# Reading a minibinder interface on a DUF3368 domain-containing protein, residue by residue

The target is a DUF3368 domain-containing protein from Bacteroidota, and the binder is a 76-residue minibinder.

Target sequence: MPECVIADTSVLIIFDKIERFEILKEVYQKIYTTPEIVEEFNKPVPDWIIVESVKDKRYQTFIQTQVDIGEASAIALAVEKDDSLLIIDDLKARKLAKRLGIKFTGTLGVINKAKASGLINEIRPLLEKLKEINFRISDNILESLLKRNNE

Starting binder sequence: QNWTPEDLMEFFESFLRRMQRILARRRAARARGEDDEDFFGFDFGFDEDDKLITDEEILEFQMKRMAEFVAKLAAQ

Structure prediction before any mutation:
């Protein structure tokens, strides 16, 4: 397990909206985020989420030319850590993370890991909740995820 | 906009240090044979050109973005 798991704004919003914020704690135990992301989320975060500022703000400002401020703060923080995992869904931000050698996953990856770890029994009800809040899942991804989880 | 010449020098030095760390991280990952992505963080929405980014291309990409960033600061 990576020592620093960093959650982006959209991930916090999604798990809040489907009312399953606890899954993040159960899968990763400790989650980091940034003051920029907390401001965007604009709701209190649970005690178990660690809010850590990026030390190299100039580098963060540079990254902000390529992605939005929340994503830039998460990426800049990840680069500062020796072993990190970003939880991000935006394609542009995921491409940048890949180019920078940063490990990443997304909302569906968290759900898959929760099922694989025995923390939830079925993924289908969560996928239905994601659709209700307009989280888009391509048919190919949906079929692959369900097959992988024998559902 | 509020960046002094000293700020720009510090940024350039910091940028180079970050690039060194990024390239070192990429080399270490390749040496270990690690897949640094989990199943659903891997390749969704990526085309083949995105998958084959070399260290040289990453450096060129970041240097280009840095040059654009500096040019925007100068233009104000």
């Amino acid at each position: 397990m990576p020592e620093c798991v960093i959650a982006d704004t959209s991930v916090l919003i999604i798990f809040d909206k489907i009312e399953r914020f606890e899954i993040l704690k159960e899968v990763y135990q400790k989650i980091y985020t940034t003051p920029e992301i907390v401001e965007e989320f604009n709701k209190p975060v649970p005690d178990w989420i660690i809010v850590e500022s990026v030390k190299d703000k100039r580098y963060q400002t540079f990254i902000q030319t390529q992605v939005d401020i929340g994503e830039a703060s998460a990426i800049a923080l990840a680069v500062e850590k020796d072993d990190s995992l970003l939880i991000i869904d935006d394609l542009k931000a995921r491409k940048l993370a890949k180019r920078l050698g940063i490990k990443f996953t997304g909302t569906l990856g968290v759900i898959n890991k929760a099922k694989a770890s025995g923390l939830i029994n079925e993924i289908r009800p969560l996928l239905e909740k994601l659709k209700e809040i307009n989280f888009r899942i391509s048919d190919n991804i949906l079929e692959s995820l369900l097959k992988r989880n024998n559902e | 906009q509020n960046w002094t010449p000293e700020d720009l020098m510090e940024f350039f030095e910091s940028f180079l240090r970050r690039m060194q760390r990024i390239l070192a991280r990429r080399r270490a990952a390749r040496a270990r044979g690690e897949d640094d992505e989990d199943f659903f963080g891997f390749d969704f929405g990526f085309d083949e050109d995105d998958k084959l980014i070399t260290d040289e291309e990453i450096l060129e990409f970041q240097m280009k973005r840095m040059a654009e960033f500096v040019a925007k600061l100068a233009a104000q």

Every structure here is a computed model, and every change in binding was judged by a structure prediction model rather than measured in the lab.

## The aromatic loop and helix 2

The first candidate carries one mutation, phenylalanine 42 to tyrosine, in the loop after helix 2. With it, the binder is predicted to form its complex with the target as readily as before, so the starting design remains the running best. Phe42 only grazes the target's Arg94 and Phe104. Tyr42 instead sits against the target's Asn112 and Arg148 and hydrogen-bonds to Arg148. A salt bridge between the binder's Asp50 and the target's Arg99 disappears in the same model, which may offset the gain.

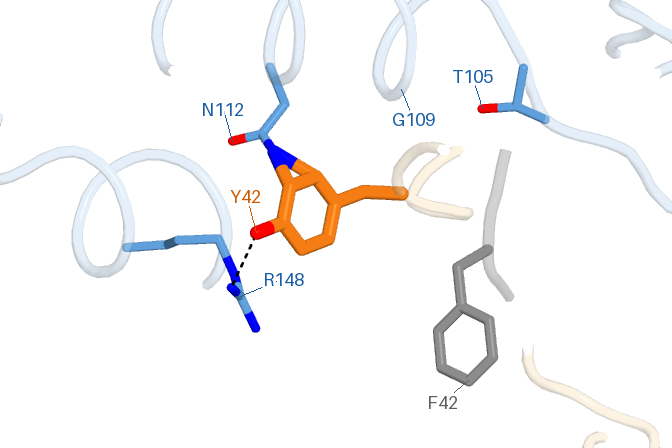
Close-up of phenylalanine 42 to tyrosine near the target's Thr105, Gly109, Asn112 and Arg148, with the old side chain in gray, the new one in orange and the target's residues in blue. In every panel, a dashed line is a polar contact in that particular model; the description keeps to bonds found in a majority of the models.

Two mutations come together in this candidate: phenylalanine 11 to leucine on helix 1, and phenylalanine 46 to glycine in the loop. The predicted consequence is preserved binding, and neither mutation is carried forward. Leu11 keeps its contact with the target's Arg58 but loses the one with Phe62. Gly46 has no side chain to replace the broad contact Phe46 made with the target's Leu91, Arg94, Lys95, Lys98 and Phe104. The binder's Met66 moves onto Phe62, perhaps making up part of the loss.

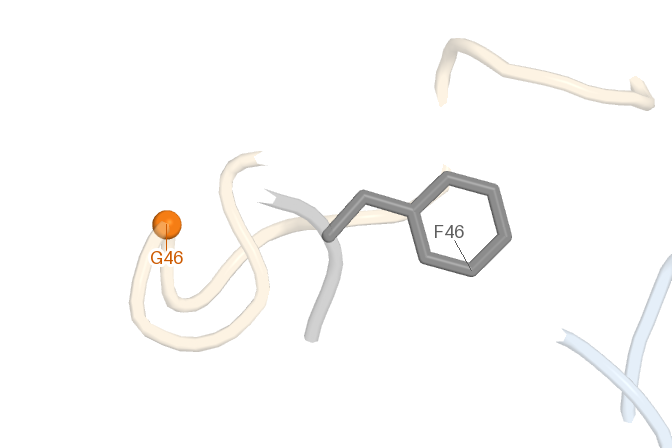
Close-up of phenylalanine 46 to glycine, with the old binder laid onto the new pose and no target residue close enough to be drawn.

Glutamate 37 to alanine is a single mutation on helix 2. The complex is expected to be as stable as before, and the running best is unchanged. In this model Glu37 does not touch the target, and neither does Ala37. With no contact to lose, a neutral result is unsurprising.

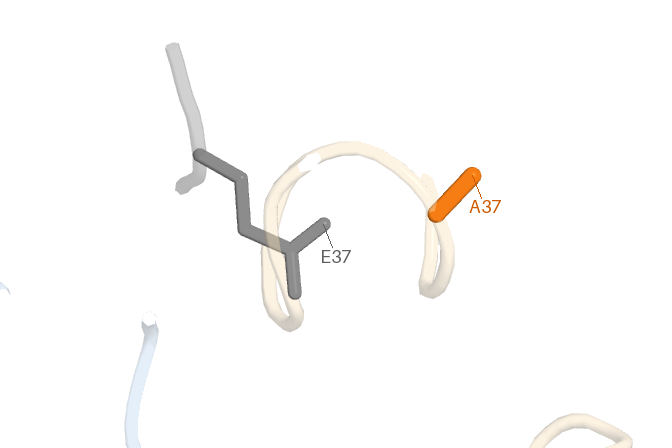
Close-up of glutamate 37 to alanine, with the old binder laid onto the new pose and no target residue close enough to be drawn.

## Helix 1 beside the target's Asp56

Here arginine 18, on helix 1, becomes lysine. Modelled target engagement improves relative to the running best, so Lys18 is carried forward. Arg18 forms a salt bridge with the target's Asp56 and rests against Tyr59 and Val79. Lys18 keeps all of that and lies closer along Asp56. Both side chains are positively charged, which suits an acidic neighbor; why lysine should do better than arginine is not clear from the contacts.

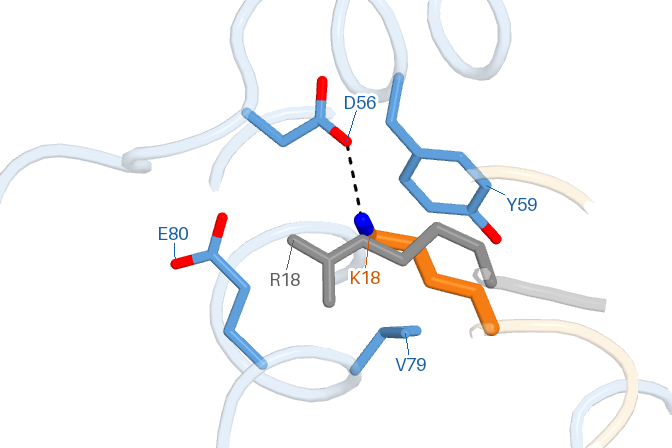
Close-up of arginine 18 to lysine beside the target's Asp56, Tyr59, Val79 and Glu80.

## Helix 2 and the target's 101 to 104 segment

This candidate combines phenylalanine 39 to tyrosine on helix 2, glycine 45 to asparagine in the loop and glutamine 62 to asparagine on helix 3. The binder's predicted hold on the target is stronger, and all three mutations are carried forward. Phe39 made no contact, whereas the Tyr39 side chain hydrogen-bonds to the backbone of the target's Gly101 and lies against Ile102 and Lys103; its own backbone pairs with that of Phe104. Asn62 exchanges a hydrogen bond to Gln66 for one to the backbone of Arg99. Asn45 touches nothing. Tyrosine's added hydroxyl plausibly helps, but the three effects cannot be separated.

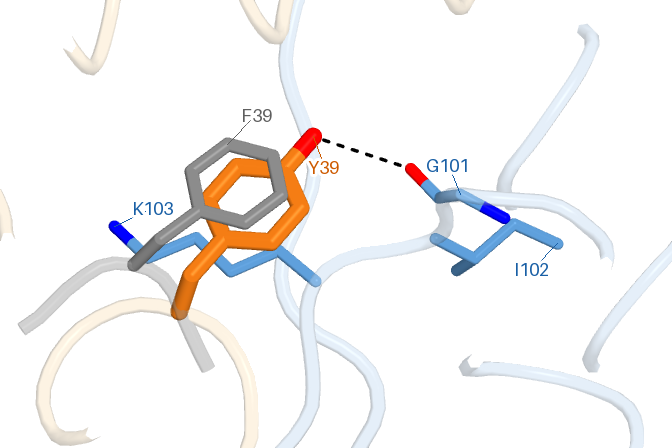
Close-up of phenylalanine 39 to tyrosine beside the target's Gly101, Ile102 and Lys103.

Three mutations are tested at once on that background: glutamate 34 to arginine, phenylalanine 44 to methionine and phenylalanine 61 to leucine. The complex is predicted to form less readily, and the running best stands. Glu34 had a salt bridge with the target's Lys103, which Arg34 cannot form because it carries the same charge. Met44 keeps only Phe104 out of a patch that included Arg94, Lys95 and Lys98. Leu61 loses Leu96 and scarcely reaches Arg99. Any of these losses could contribute.

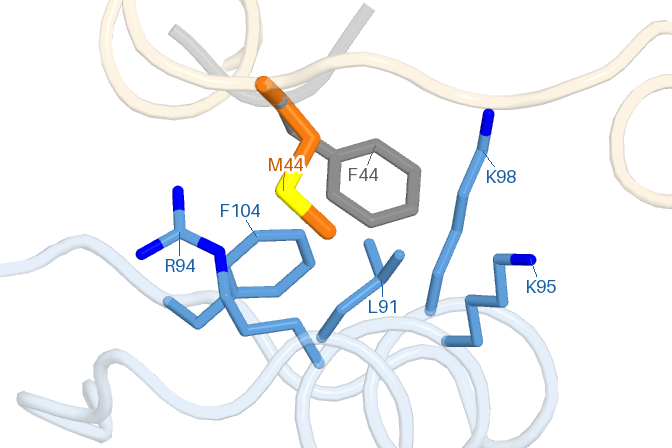
Close-up of phenylalanine 44 to methionine beside the target's Leu91, Arg94, Lys95, Lys98 and Phe104.

## Helix 3 and the loops around the target's Arg99

Phenylalanine 61 to aspartate, on helix 3, is tested alone. The binder is expected to form its complex less readily, so Phe61 stays. Phe61 covers the target's Leu96 and Arg99, while Asp61 retains only Arg99. An acid near an arginine might look attractive, but the model shows no salt bridge. The likelier problem is the loss of nonpolar surface against Leu96.

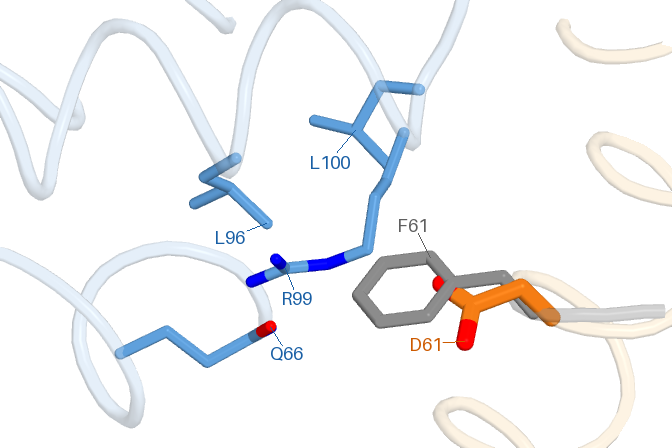
Close-up of phenylalanine 61 to aspartate beside the target's Gln66, Leu96, Arg99 and Leu100.

Two loop residues change in this candidate: phenylalanine 44 to tyrosine and phenylalanine 46 to leucine. The predicted consequence is preserved binding, and neither is carried forward. Tyr44 touches Phe104 but leaves the target's Arg94, Lys95 and Lys98. Leu46 keeps the contact with Ile141 that Phe46 makes in the running best. The loop seems able to give up some contact without an obvious penalty.

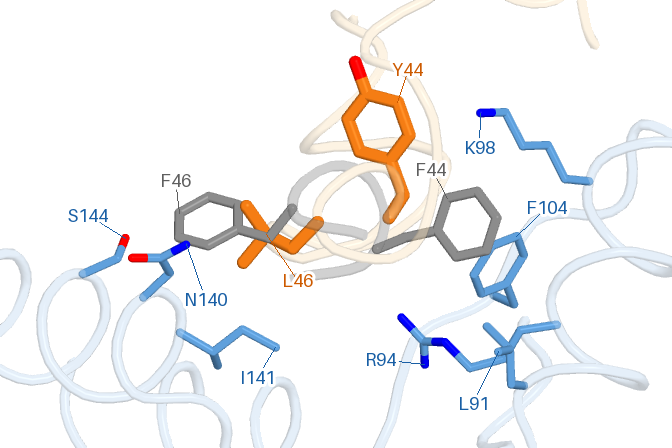
Close-up of phenylalanine 44 to tyrosine and phenylalanine 46 to leucine near the target's Leu91, Arg94, Lys98, Phe104, Asn140, Ile141 and Ser144.

Isoleucine 53 to glutamate, in the loop before helix 3, is paired with arginine 65 to histidine on helix 3. The complex is predicted to be much less stable, and both mutations are dropped. Glu53 gains a salt bridge with the target's Arg99 but loses contact with Lys98. His65 still lies against Phe62 and Gln66, without the hydrogen bond Arg65 made to Gln66. These local changes look too small to account for so large a drop, and the pair cannot be untangled.

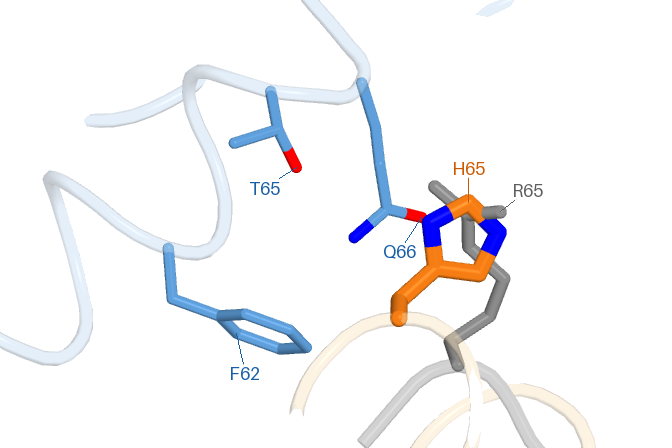
Close-up of arginine 65 to histidine beside the target's Phe62, Thr65 and Gln66.

## Helix 2 between the target's Arg148 and Gly101

Glutamate 37 to tryptophan returns to a position that, in the running best, now has a job: Glu37 forms a salt bridge with the target's Arg148. Computed target engagement is reduced relative to the running best, and Glu37 is kept. Trp37 makes no contact with the target. A large neutral ring cannot replace the lost charge pairing, which is a reasonable partial explanation; the salt bridge from Glu34 to the target's Lys103 also disappears.

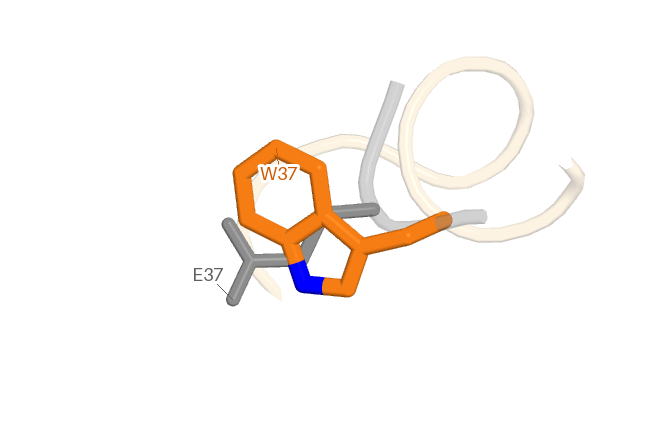
Close-up of glutamate 37 to tryptophan, with the old binder laid onto the new pose and no target residue close enough to be drawn.

This candidate joins tyrosine 39 to isoleucine with aspartate 43 to glutamate. The binder's modelled hold on the target is much weaker, and neither mutation is kept. Ile39 loses every contact Tyr39 had, including the side-chain hydrogen bond to the backbone of Gly101 and the backbone pairing with Phe104. Glu43 loses the salt bridge Asp43 made with the target's Arg94 and its contact with Ile141. Isoleucine has no hydroxyl to offer Gly101, but the shares of the two mutations remain unknown.

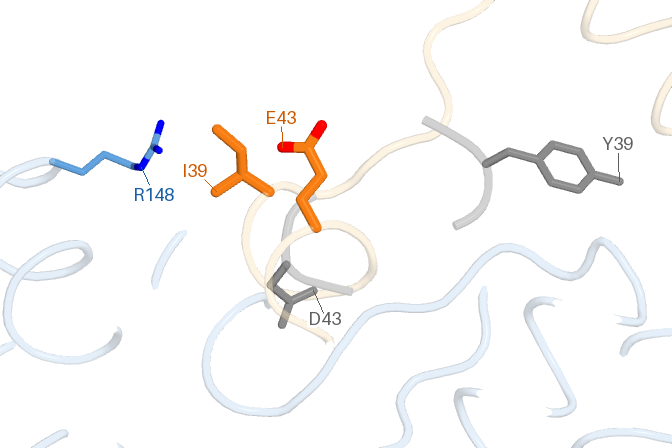
Close-up of tyrosine 39 to isoleucine and aspartate 43 to glutamate, with the old binder laid onto the new pose and the target's Arg148 drawn.

## Helix 1 along the target's 79 to 84 segment

Arginine 21 to aspartate on helix 1 is combined with phenylalanine 61 to glutamine on helix 3. The complex is predicted to form far less readily, so both are set aside. The Arg21 side chain hydrogen-bonds to the backbone of the target's Glu80 and Lys81 and forms a salt bridge with Asp82. Asp21 does none of this, and its negative charge is poorly suited to an acidic neighborhood. Gln61 loses Leu96 and barely meets Arg99, so both sites may contribute.

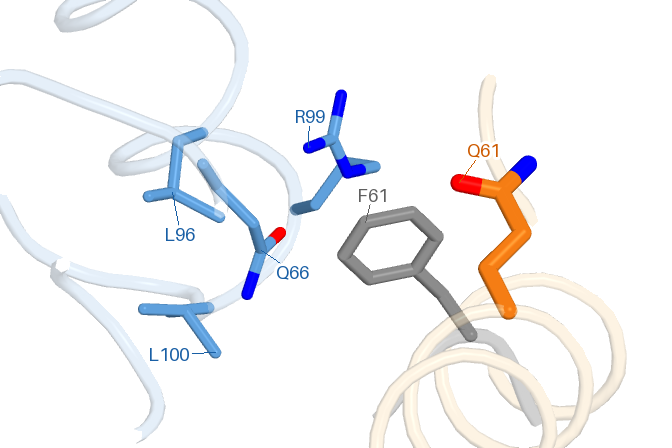
Close-up of phenylalanine 61 to glutamine beside the target's Gln66, Leu96, Arg99 and Leu100.

Methionine 19 to leucine and arginine 21 to lysine both fall on helix 1. With them, the binder is expected to form its complex more readily, and both are carried forward. Residue 19 does not touch the target in either form. Lys21 gives up the salt bridge with Asp82, yet its side chain hydrogen-bonds to the backbone of Val79 as well as Glu80 and Lys81. Retaining a positive charge here fits the acidic surroundings, though the gain cannot be assigned to either mutation alone.

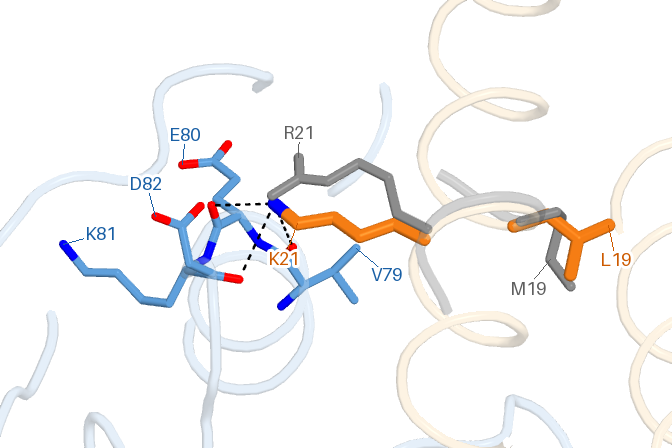
Close-up of arginine 21 to lysine and methionine 19 to leucine near the target's Val79, Glu80, Lys81 and Asp82.

## The loop at residue 46 and the start of helix 1

Phenylalanine 46 to leucine is now examined by itself. The predicted consequence is preserved binding, and the running best keeps Phe46. In this background Phe46 makes no lasting contact, and Leu46 merely brushes the target's Asn140 and Ser144. With so little at stake on either side, the neutral result makes sense.

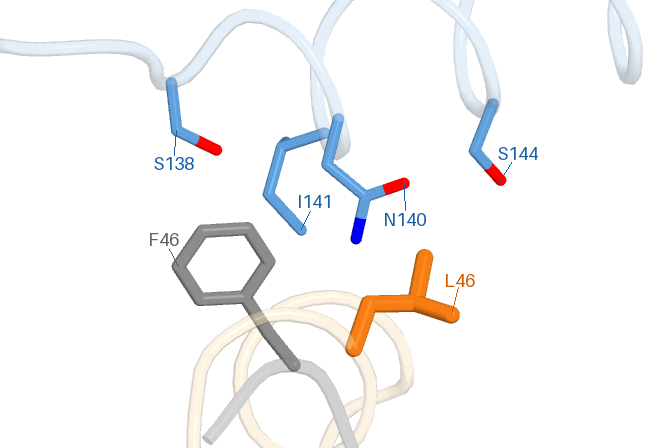
Close-up of phenylalanine 46 to leucine near the target's Ser138, Asn140, Ile141 and Ser144.

The same leucine 46 mutation appears here with aspartate 7 to glutamate and serine 14 to aspartate, both on helix 1. The complex is predicted to be much less stable, and the running best is retained. Glu7 loses the salt bridge Asp7 made with the target's Arg58. Asp14 replaces a hydrogen bond to Asp56 with two like charges close together, a plausible source of repulsion. Leu46 now reaches Ile141. The helix 1 mutations are the likelier cause, but they are not separated.

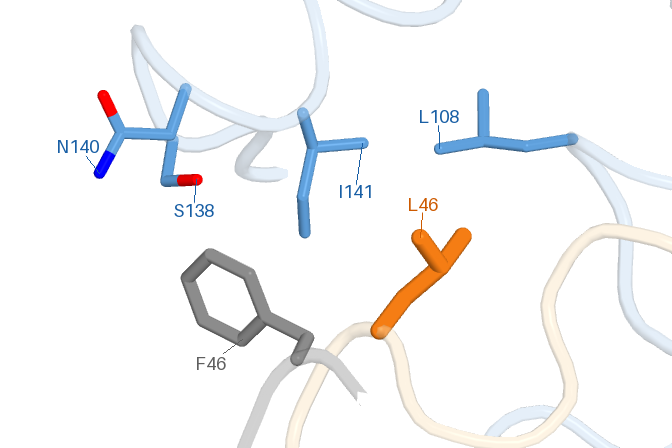
Close-up of phenylalanine 46 to leucine near the target's Leu108, Ser138, Asn140 and Ile141.

Aspartate 7 to glutamate and phenylalanine 46 to leucine are combined here with aspartate 43 to glutamate. Computed target engagement is reduced relative to the running best, and none of the three is adopted. Glu7 touches Arg58 only through a hydrogen bond from its own backbone. Glu43 keeps the salt bridge with the target's Arg94 but leaves Ile141. The longer acid at position 7 may place its charge less well, although other helix 1 contacts shift too.

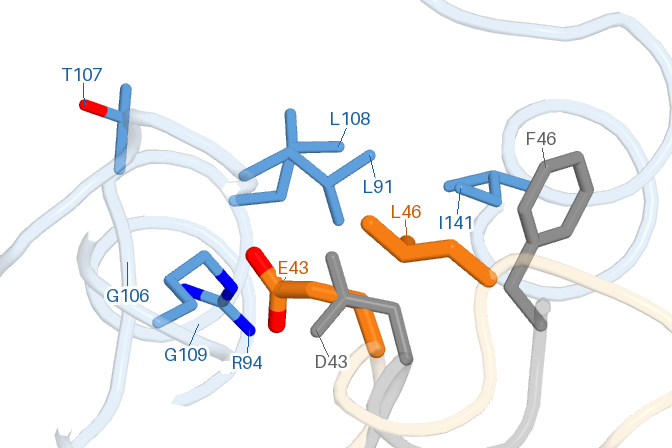
Close-up of aspartate 43 to glutamate and phenylalanine 46 to leucine near the target's Leu91, Arg94, Gly106, Thr107, Leu108, Gly109 and Ile141.

## The polar face of helix 1 and its partners

This candidate changes lysine 18 back to arginine, glutamate 37 to glutamine and phenylalanine 40 to glutamine. The binder's predicted hold is much weaker, and all three are rejected. Arg18 reaches the backbone of Val79 but loses the target's Asp56 and Tyr59. Gln37, being uncharged, cannot keep the salt bridge with Arg148. Gln40 retains Lys98 and gives up Phe104. Losses at all three sites may add up.

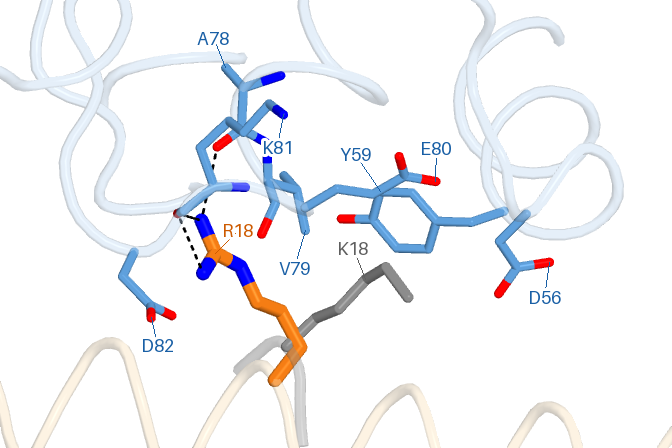
Close-up of lysine 18 to arginine near the target's Asp56, Tyr59, Ala78, Val79, Glu80, Lys81 and Asp82.

Arginine 25 to methionine, glutamate 37 to glutamine and phenylalanine 69 to leucine are tested together. The complex is predicted to form far less readily, and the running best is unchanged. The Arg25 side chain hydrogen-bonds to the backbone of the target's Ala78, Val79, Lys81 and Asp82 and also to Ser84; Met25 only touches Asp82. Gln37 loses Arg148, and Leu69 keeps Phe62 but not Thr61 or Thr65. Methionine cannot supply arginine's hydrogen bonds, which probably matters, alongside the other losses.

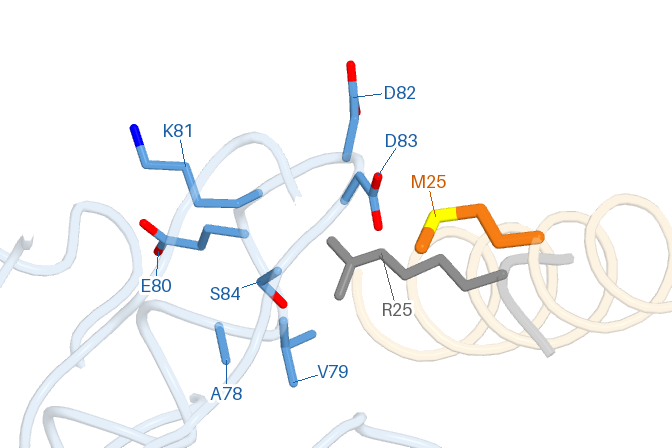
Close-up of arginine 25 to methionine near the target's Ala78, Val79, Glu80, Lys81, Asp82, Asp83 and Ser84.

Three helix 1 mutations form this candidate: glutamate 10 to glutamine, serine 14 to threonine and arginine 25 to glycine. The binder is expected to form its complex far less readily, and none is carried forward. Gln10 loses a salt bridge with the target's Arg58, Thr14 loses the hydrogen bond to Asp56, and Gly25 has no side chain to make any of arginine's contacts. Glycine can also loosen a helix, so lost contacts may not be the whole story.

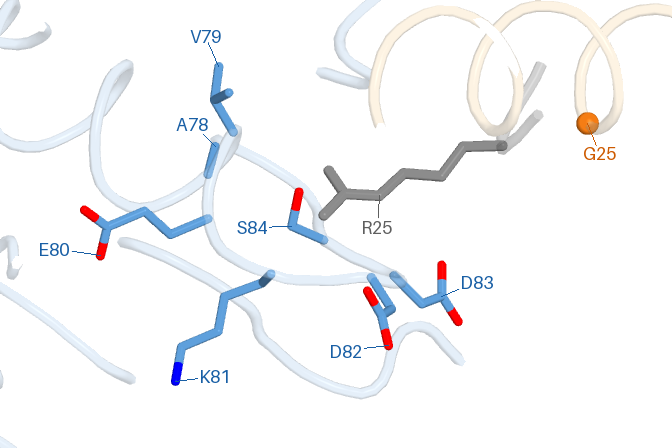
Close-up of arginine 25 to glycine near the target's Ala78, Val79, Glu80, Lys81, Asp82, Asp83 and Ser84.

The overall best is therefore the design carrying Lys18, Leu19, Lys21, Tyr39, Asn45 and Asn62, which is predicted to bind far better than the starting binder.

Final binder sequence: QNWTPEDLMEFFESFLRKLQKILARRRAARARGEDDEDYFGFDFNFDEDDKLITDEEILEFNMKRMAEFVAKLAAQ

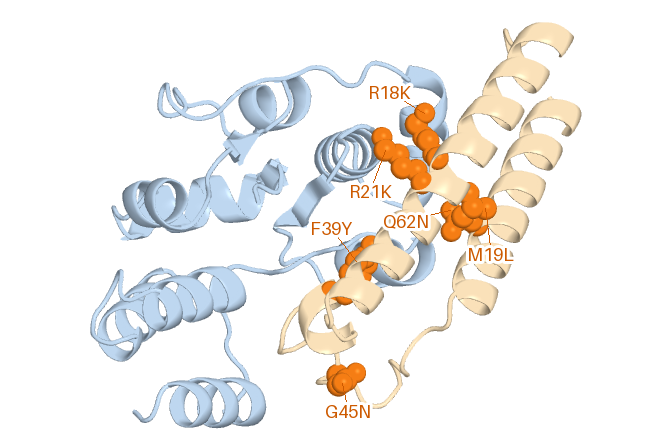
The whole final complex, with the target in pale blue, the binder in pale orange and the side chains that differ from the start shown as orange spheres.

## What this target wants from a binder

The predictions favor a helix 1 whose charges complement the target. Lysine at 18 suits Asp56, and is the clearest single gain. A long, positively charged side chain suits position 21, and arginine suits 25, where they can reach the backbone around residues 78 to 82. Acidic residues at 7 and 10 face Arg58, with aspartate apparently preferable to glutamate at 7, while serine fits 14. Apart from lysine 18, these preferences rest on combined mutations and remain tentative.

On helix 2, tyrosine at 39 is favored for its contacts with Gly101 and Lys103, again from combinations. Glutamate at 37 matters once it pairs with Arg148; before that, alanine costs nothing. On helix 3, a large nonpolar side chain at 61 is favored against Leu96 and Arg99, and aspartate there is predicted to hurt even alone. Asparagine at 62 belongs to a favorable set.

The loop is more forgiving. Tyrosine is tolerated at 42, and leucine at 46, so neither is an obvious place to seek gains. Things to avoid are acids facing Asp56 or Asp82, neutral residues in place of working salt bridges, and small or polar replacements for Phe61. A new salt bridge is no guarantee either: glutamate 53 gains one in a candidate that is predicted to be much worse.